# Substitutions in a minibinder against a Perkinsus isochorismatase-like protein

The target is an isochorismatase-like domain-containing protein from Perkinsus.

Target sequence: MSFPTAASNMIRACAAKSVFMMCDMQPVFAKTIQKMPHVVETANTLLSAANILNIPGVVTEQYPEKLGHTLPELDTSHCRVFNKHAFSMMTDDVTEYLEKECRGRDQYILMGIESHICIAQTTLDILSGHPDSTVFLVTDGISSSRLLDRSTALHRLSRVGAVLTTSEGLIFDMMRTKDHANFK

Starting binder: GARELRQAANVMLWVVSMIRNSDLSDKEKVEYMVEIFFDDPPEDADPEEVDALKEAQREYILTGNIDKLLNLVENDPAYPALVLAIFTHR

Here is the predicted structure of the unmutated complex.
């Protein structure tokens, strides 16, 4: 892993260096995921913030032909939406988009479901493939069908260098770093 | 190709596992899993095959006997993981 846990925790989120990544927020999961209404509210907050701050958004849909598309209450009109059948979001299509359209952005703001499957696999792929990058896990926007799977995944991912935060904590980071670069 | 088929099966196994791990009742878990794997039947679906499947699903839900369901799904190469998930449901 590229950073010790303590060094990664010193990095503040910066909108100019960030990509927003929202994983698999689909109707098939609405009845089964713990705290799903709260996760959806966090998704709305982060989608709005990304739009206001001009942070490019990557949204994945797992097998949407069978499982449905992203929840209609989530406005992804400013994001690039990708279909996937792999668990990690870091598919060839997403990787190509990031390399071509998000050059220089080494902070990944990650939310969605499930904590211990798609979120975990995406985090590990980012940290191993981009060892100088930072992954911010927005914990009020990340969940699983069982809370034990959620808590275990977040603990695991923190130990490999992901930065655990909340939507409010993330937004206050970006306010601080934007003020330094003229953000309100 | 074969890779895409394996990936799709793995996704459906994940969905089954996620439903099994949820707070839904056992009956709701099976019914929801069935709803996900069987969208609205195609207009040209054989009604007798649809009825046989629904009866096998109800028998599993009511009695725990999975034999009829296994016989119907074993000829569906796209969903080998569904068979495993059904067997592990208790």
């Amino acid at each position: 892993m590229s950073f010790p846990t303590a060094a990664s925790n010193m990095i503040r989120a910066c909108a100019a260096k960030s990509v927003f990544m929202m994983c698999d927020m689909q109707p098939v999961f609405a009845k089964t995921i713990q705290k799903m209404p709260h996760v959806v509210e966090t998704a709305n907050t982060l989608l709005s913030a990304a739009n206001i701050l001009n942070i490019p958004g990557v949204v994945t849909e797992q097998y949407p032909e069978k499982l449905g598309h992203t929840l209609p209450e989530l406005d992804t009109s400013h994001c690039r939406v990708f279909n996937k059948h792999a668990f990690s979001m870091m598919t060839d299509d997403v990787t190509e988009y990031l390399e071509k359209e998000c050059r220089g952005r080494d902070q990944y703001i990650l939310m969605g479901i499930e904590s211990h499957i798609c979120i975990a696999q995406t985090t590990l792929d980012i940290l191993s493939g981009h060892p100088d990058s930072t992954v911010f896990l927005v914990t009020d926007g990340i969940s699983s069908s069982r809370l034990l799977d959620r808590s275990t995944a977040l603990h695991r991912l923190s130990r490999v260098g992901a930065v655990l935060t909340t939507s409010e904590g993330l937004i206050f980071d970006m306010m601080r770093t934007k003020d330094h670069a003229n953000f309100k | 190709g074969a890779r895409e088929l394996r990936q799709a099966a793995n996704v459906m196994l994940w969905v089954v596992s996620m439903i099994r791990n949820s707070d839904l009742s056992d009956k709701e878990k099976v019914e929801y899993m069935v709803e996900i794997f069987f969208d609205d039947p195609p207009e040209d679906a054989d009604p007798e095959e649809v009825d046989a499947l629904k009866e096998a699903q109800r028998e599993y839900i009511l009695t725990g006997n999975i034999d009829k369901l296994l016989n119907l799904v074993e000829n569906d190469p796209a969903y080998p993981a569904l068979v495993l998930a059904i067997f592990t449901h208790r």

Every structure and effect described here is computed, and none rests on a binding measurement.

1. N10H+S22M+D39T+Y79N lowers predicted affinity relative to the starting design, which remains the incumbent. In that design, binder N10 rests on target F87, loop residue S22 lies against target T32, and Y79 hydrogen-bonds to target K66, while D39 has no steady partner. The mutant cannot be placed reliably on the target, so its contacts are unknown and no one substitution can be blamed.

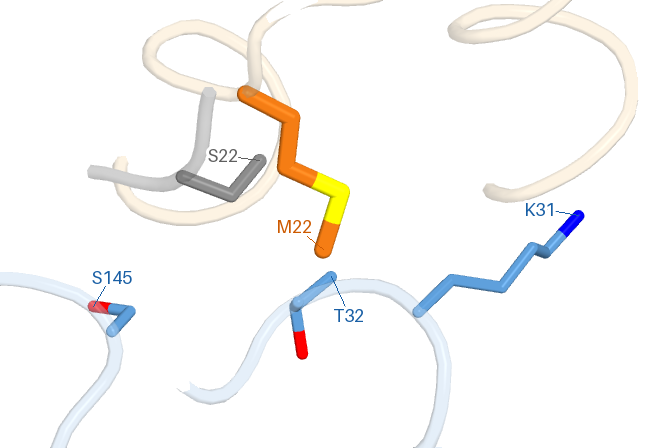
S22M near target K31, T32 and S145, with the mutant laid onto the incumbent's pose, the old side chain gray, the new one orange and target residues blue. Here and below, any dashes link polar atoms that lie close in one sampled model; the text counts only contacts that most of the models share.

2. With E43D, predicted affinity is essentially unchanged, and the incumbent stays. This binder loop position makes no steady target contact with either residue, so shortening the side chain while keeping its charge probably matters little.

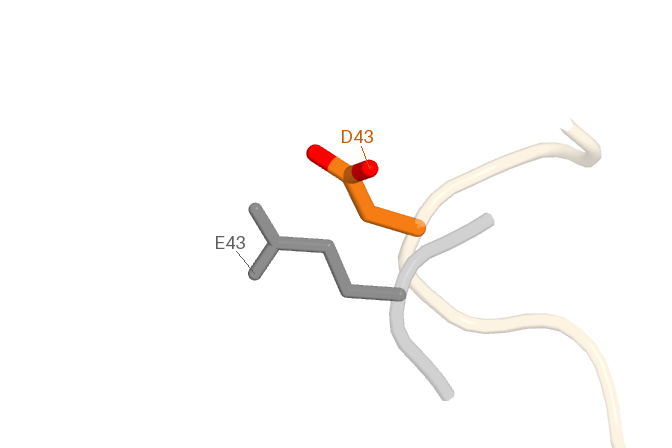
E43D, with the old binder laid onto the new pose and no target residue close enough to draw.

3. S22M alone gives lower predicted affinity. The small serine fits against target T32, whereas methionine leaves the binding mode uncertain. I infer that there is little room just past the binder's helix 1, or that the loop needs serine for its shape. This substitution could be enough to explain mutant 1.

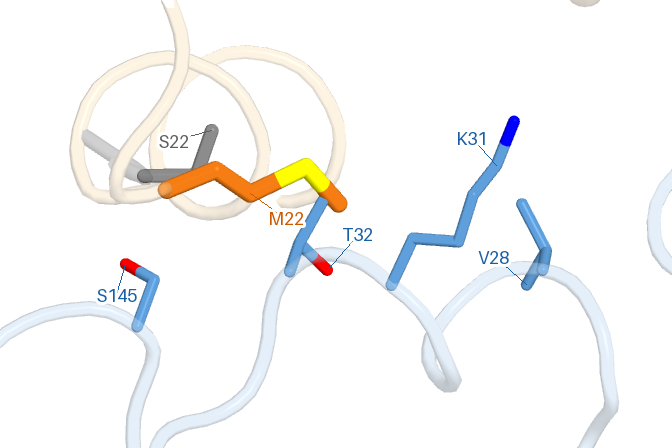
S22M laid onto the incumbent's pose, with target V28, K31, T32 and S145.

4. Y32F leaves predicted affinity about level and is not kept. On the binder's helix 2, tyrosine packs against target V28, K31 and T32 and hydrogen-bonds to the V28 backbone. Phenylalanine keeps the packing without the bond, suggesting that the ring matters more than the hydroxyl. Elsewhere, binder M18 picks up target I33, and binder W14 stops packing against target E114.

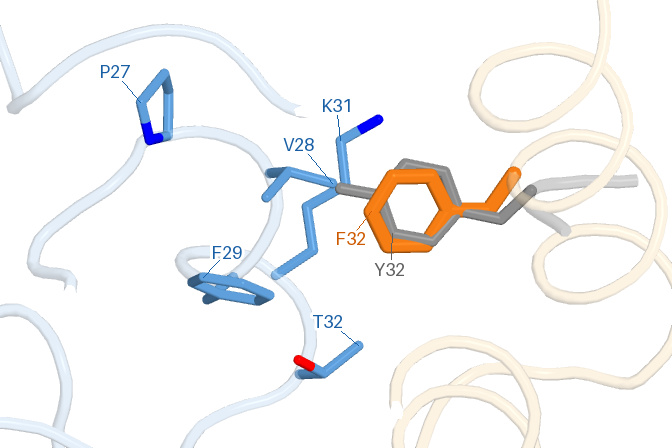
Y32F beside target P27, V28, F29, K31 and T32.

5. For V11T+I19E+S22L+Y79K, predicted affinity falls. The incumbent's V11, on helix 1, nestles against target Q62, Y63 and H85, while its I19 only grazes target T32. No dependable complex emerges for the mutant. Leucine may repeat methionine's problem at binder position 22, and lysine at 79 could repel target K66, but neither is tested alone.

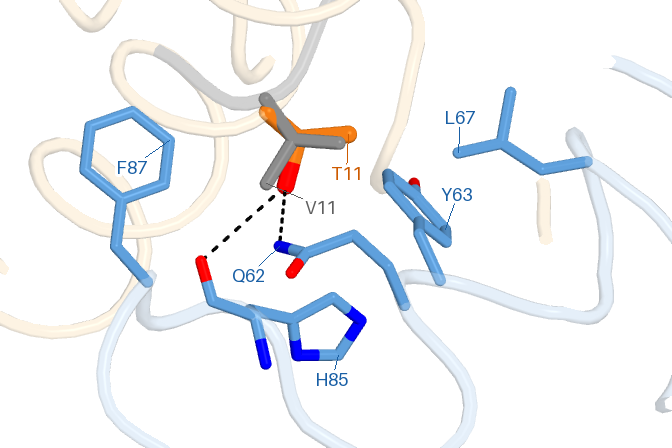
V11T among target Q62, Y63, L67, H85 and F87.

6. V11Y+M18E+D23L+F37W is also lower in predicted affinity, with no trustworthy pose. In the incumbent, M18 packs against target F29 and T32, D23 hydrogen-bonds to target Q34, and F37 just brushes target K66. Leucine cannot make that side-chain bond, glutamate may bring charge beside an aromatic ring, and tyrosine may overfill the valine's site. Any of these could contribute.

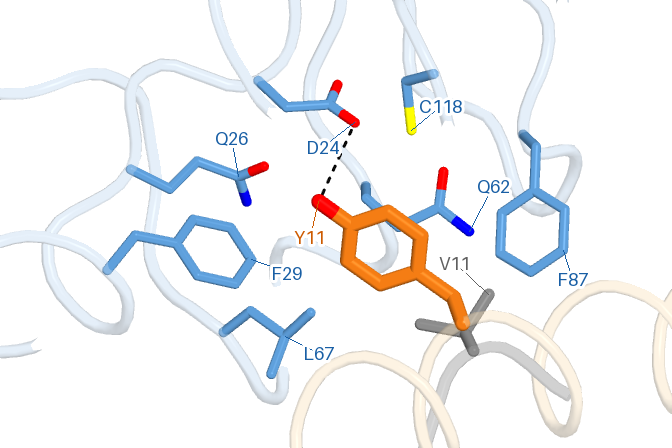
V11Y with target D24, Q26, F29, Q62, L67, F87 and C118.

7. N10Q makes no appreciable difference to predicted affinity, so the incumbent holds. Both amides lie against target F87, which suggests that this helix 1 position has room for an extra methylene but gains nothing from it.

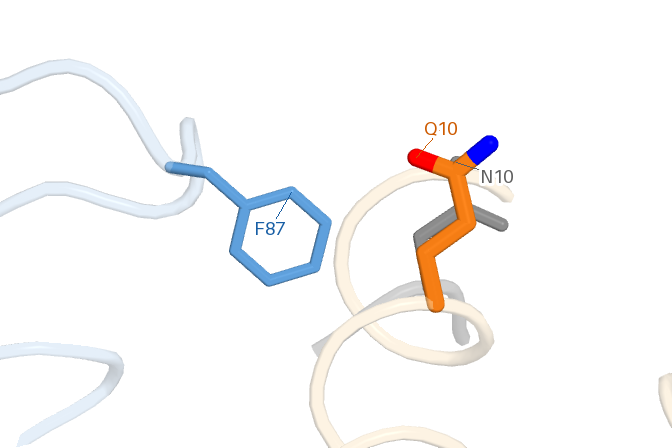
N10Q next to target F87.

8. N21E+L24Q+I36T+F37A brings predicted affinity down. The incumbent's N21 touches target R146, its I36 packs against target V28, and its L24 skims target K31 and T32. Glutamate might pair with the arginine, but the mutant's placement is too uncertain to tell. Replacing three hydrophobic side chains with smaller or more polar ones may also loosen the binder's own fold.

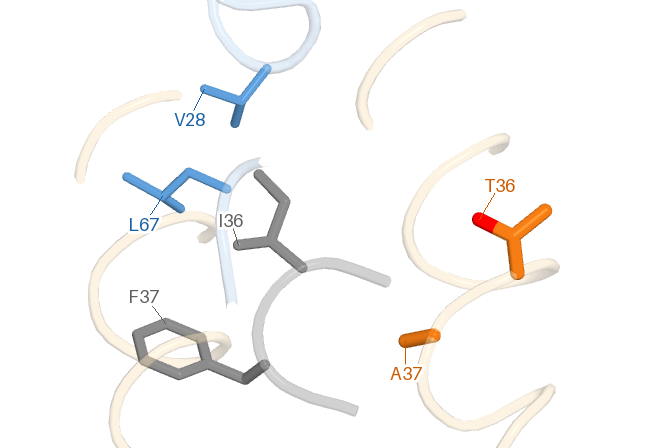
I36T and F37A laid onto the incumbent's pose, with target V28 and L67.

9. Q7M+N10R+V11R+W14Y comes out with lower predicted affinity. All four substitutions lie on the contact face of helix 1. There the incumbent's Q7 meets target H85, and its W14 sits among target F29, Q62, F87, E114, I117 and C118, hydrogen-bonding to E114. The mutant finds no convincing orientation. Two long, charged arginines may be hard to accommodate, though their effect cannot be separated from the rest.

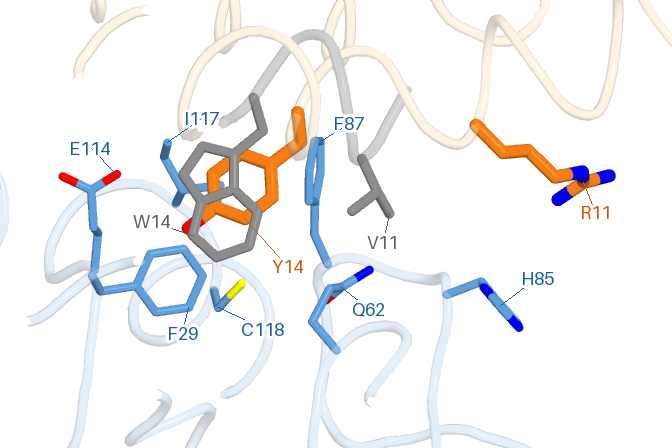
W14Y and V11R with target F29, Q62, H85, F87, E114, I117 and C118.

10. With A8I+V11L+W14L+S22N, predicted affinity drops and the pose is unresolved. Binder A8 originally lies against target Y63, where a branched isoleucine may be too large. Leucine at 14 cannot hydrogen-bond, and position 22 grows again. Hydrophobic replacements along helix 1 do not suffice in this combination.

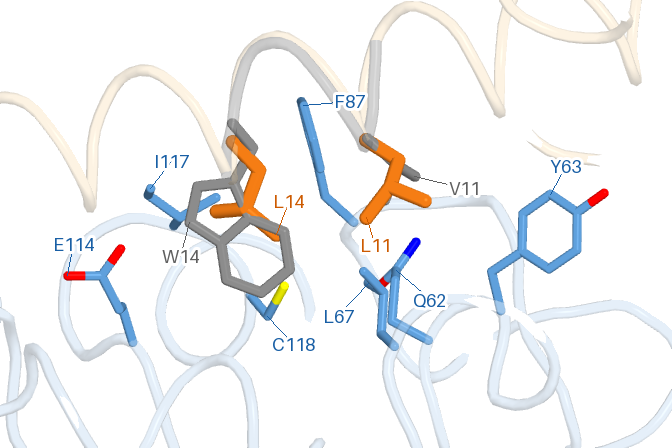
W14L and V11L with target Q62, Y63, L67, F87, E114, I117 and C118.

11. M12S+N21Q+F37W+Y79H reduces predicted affinity. The incumbent's M12 covers target Y63 and L67, which a short serine could hardly do, and the other substitutions alter residues near target R146 and K66. Without a reliable model of the complex, the cause stays open.

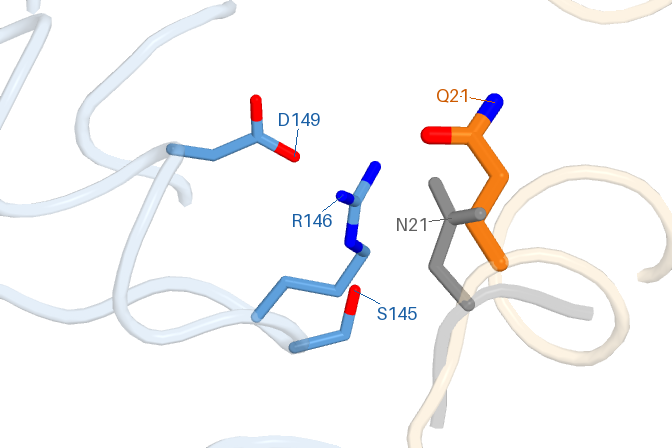
N21Q near target S145, R146 and D149.

12. For M18Y+S22Q+D23T+Y32E, predicted affinity is lower. Binder residues 18, 22 and 32 all touch target T32 in the incumbent, and this mutant enlarges the first two while trading the third's ring for a charge. Crowding and lost packing are both plausible, but the modelled arrangement is too doubtful to confirm either.

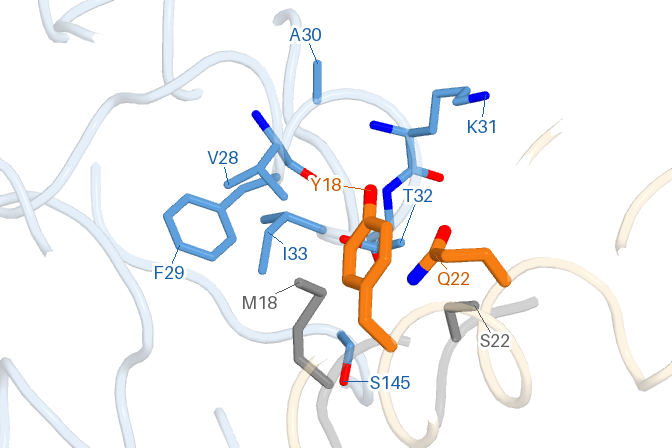
M18Y and S22Q laid onto the incumbent's pose, with target V28, F29, A30, K31, T32, I33 and S145.

13. A8S+W14Q+M18Y+Y32K ranks below the incumbent in predicted affinity. It removes the binder's tryptophan from beside target F87 and I117, adds bulk near target F29, and takes away the ring that covers target V28. No clear binding mode results, and the individual effects remain entangled.

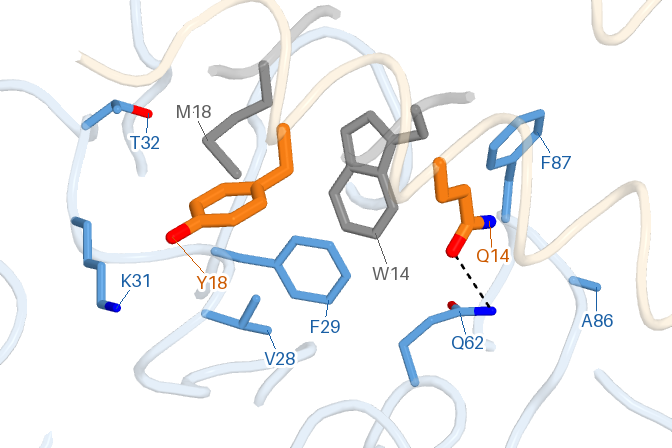
W14Q and M18Y with target V28, F29, K31, T32, Q62, A86 and F87.

14. Y32K by itself lowers predicted affinity and leaves the binder without a settled pose. Since phenylalanine is tolerated here, the likely loss is the ring's packing against target V28, K31 and T32, perhaps compounded by repulsion from K31. This substitution could account for mutant 13, whose other changes therefore remain unjudged.

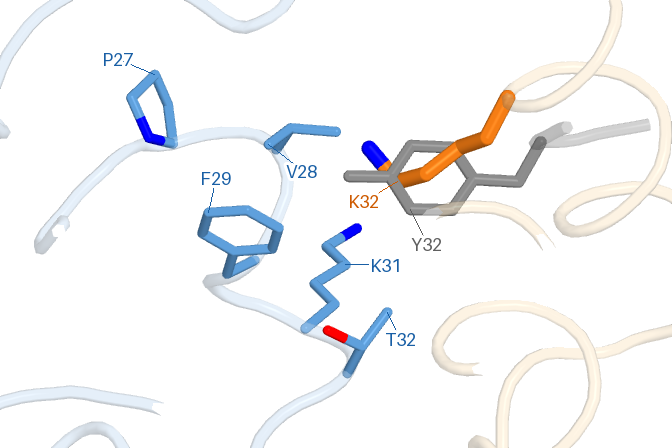
Y32K beside target P27, V28, F29, K31 and T32.

15. V11I+W14E+L24A+F37N yields lower predicted affinity, and the starting design is still the incumbent. Glutamate replaces a hydrogen-bond donor to target E114 with a like charge, which may be repulsive. The binder also gives up hydrophobic bulk at 24 and 37. The new contacts cannot be read with any confidence.

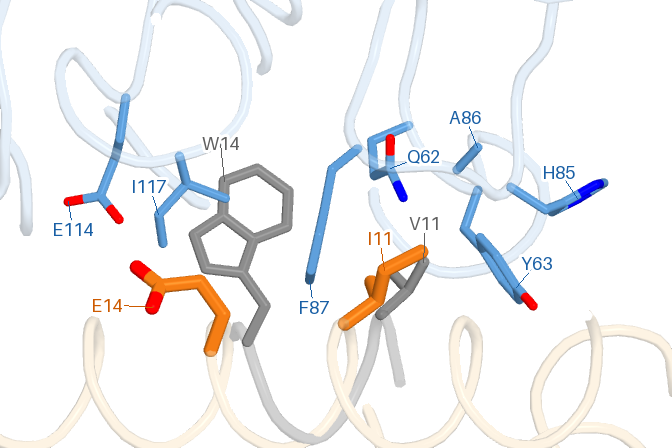
W14E and V11I with target Q62, Y63, H85, A86, F87, E114 and I117.

16. With Q7E+W14Q+P41V+F87M, predicted affinity is far higher, and this mutant becomes the incumbent. Binder E7 keeps the contact with target H85. Binder Q14 touches only target F87 and I117, giving up the tryptophan's wider packing and its bond to target E114. Loop position 41 has no steady target contact before or after. On helix 5, the binder's own F87 had none either, but M87 packs against target Y63, K66 and L67.

Binder I86 gains a backbone hydrogen bond to target K66, and binder A8 swaps its packing on target Y63 for a backbone hydrogen bond. Binder V11 loses target H85, and binder M12 loses target Y63. Perhaps the smaller residue at 14 lets helix 1 reseat while flexible methionine extends the interface, but no substitution is isolated, so the credit belongs to the set.

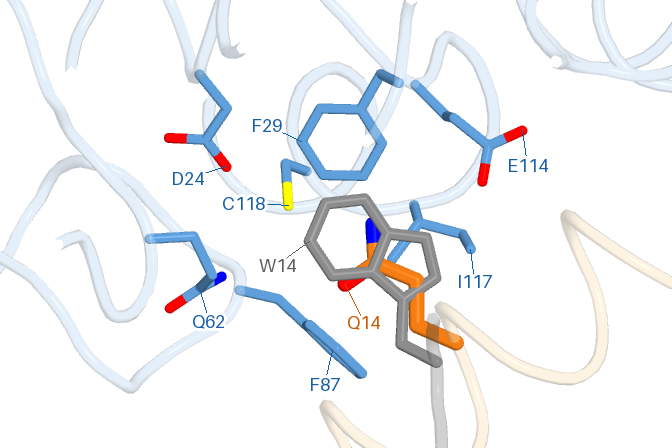
W14Q among target D24, F29, Q62, F87, E114, I117 and C118.

17. M18S, added to that new incumbent, raises predicted affinity further and is kept. Methionine packs against target F29 and T32, whereas serine hydrogen-bonds to target T32 and S145, with a backbone hydrogen bond to S145 as well. Binder Q14 now bonds to target Q62, and binder V15 takes up packing on target F29. Binder A8 reverts from bonding to packing against target Y63, and binder M87 loses target L67. A small hydroxyl side chain seems to suit these polar neighbors and may let the helix sit closer.

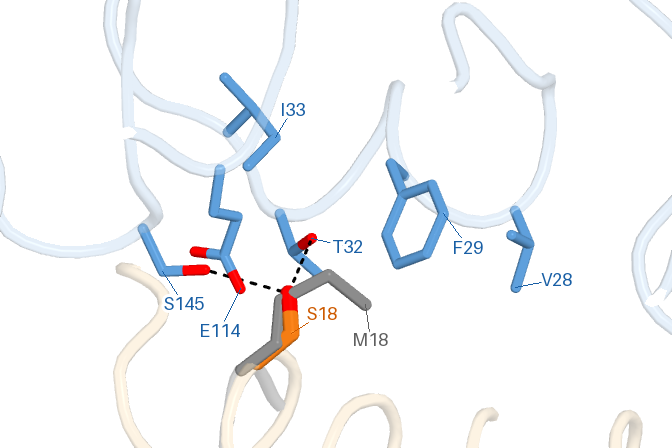
M18S with target V28, F29, T32, I33, E114 and S145.

The best design overall is mutant 17, carrying Q7E+W14Q+M18S+P41V+F87M. Its predicted affinity is far higher than the starting design's, and its interface is modelled with confidence.

Final binder: GARELREAANVMLQVVSSIRNSDLSDKEKVEYMVEIFFDDVPEDADPEEVDALKEAQREYILTGNIDKLLNLVENDPAYPALVLAIMTHR

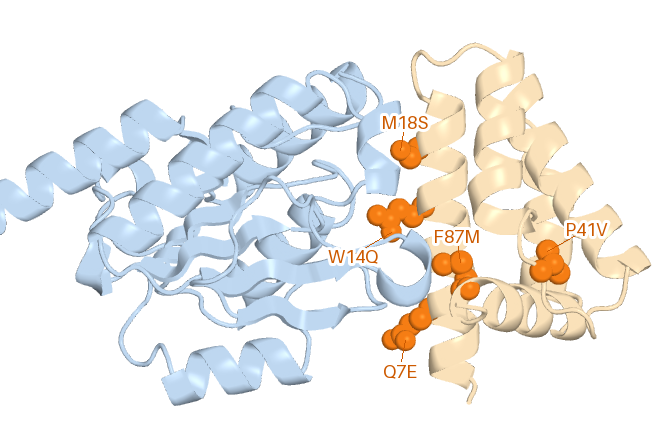
The whole final complex, with the target pale blue, the binder pale orange and side chains that differ from the start as orange spheres.

The predictions favor a binder whose helix 1 combines compact nonpolar side chains with well-placed polar ones. Binder A8, V11 and V15 cover target Y63, Q62, F29 and L67, while binder E7 meets target H85, N21 meets target R146, and either amide at 10 rests on target F87. Serine at 18, bonding to target T32 and S145, is the only individually demonstrated gain. Glutamine at 14, bonding to target Q62, and methionine at 87, against target Y63 and K66, are supported only as part of a group.

Beyond that helix, the models favor a small serine at binder position 22, with D23 bonding to target Q34, and an aromatic ring at 32 alongside I36 over target V28. The clearest things to avoid are methionine at 22 and lysine at 32, each of which lowers predicted affinity alone. Bulk at 11 or 18 and loss of hydrophobic residues at 24, 36 and 37 are also suspect, but only on evidence from combined substitutions.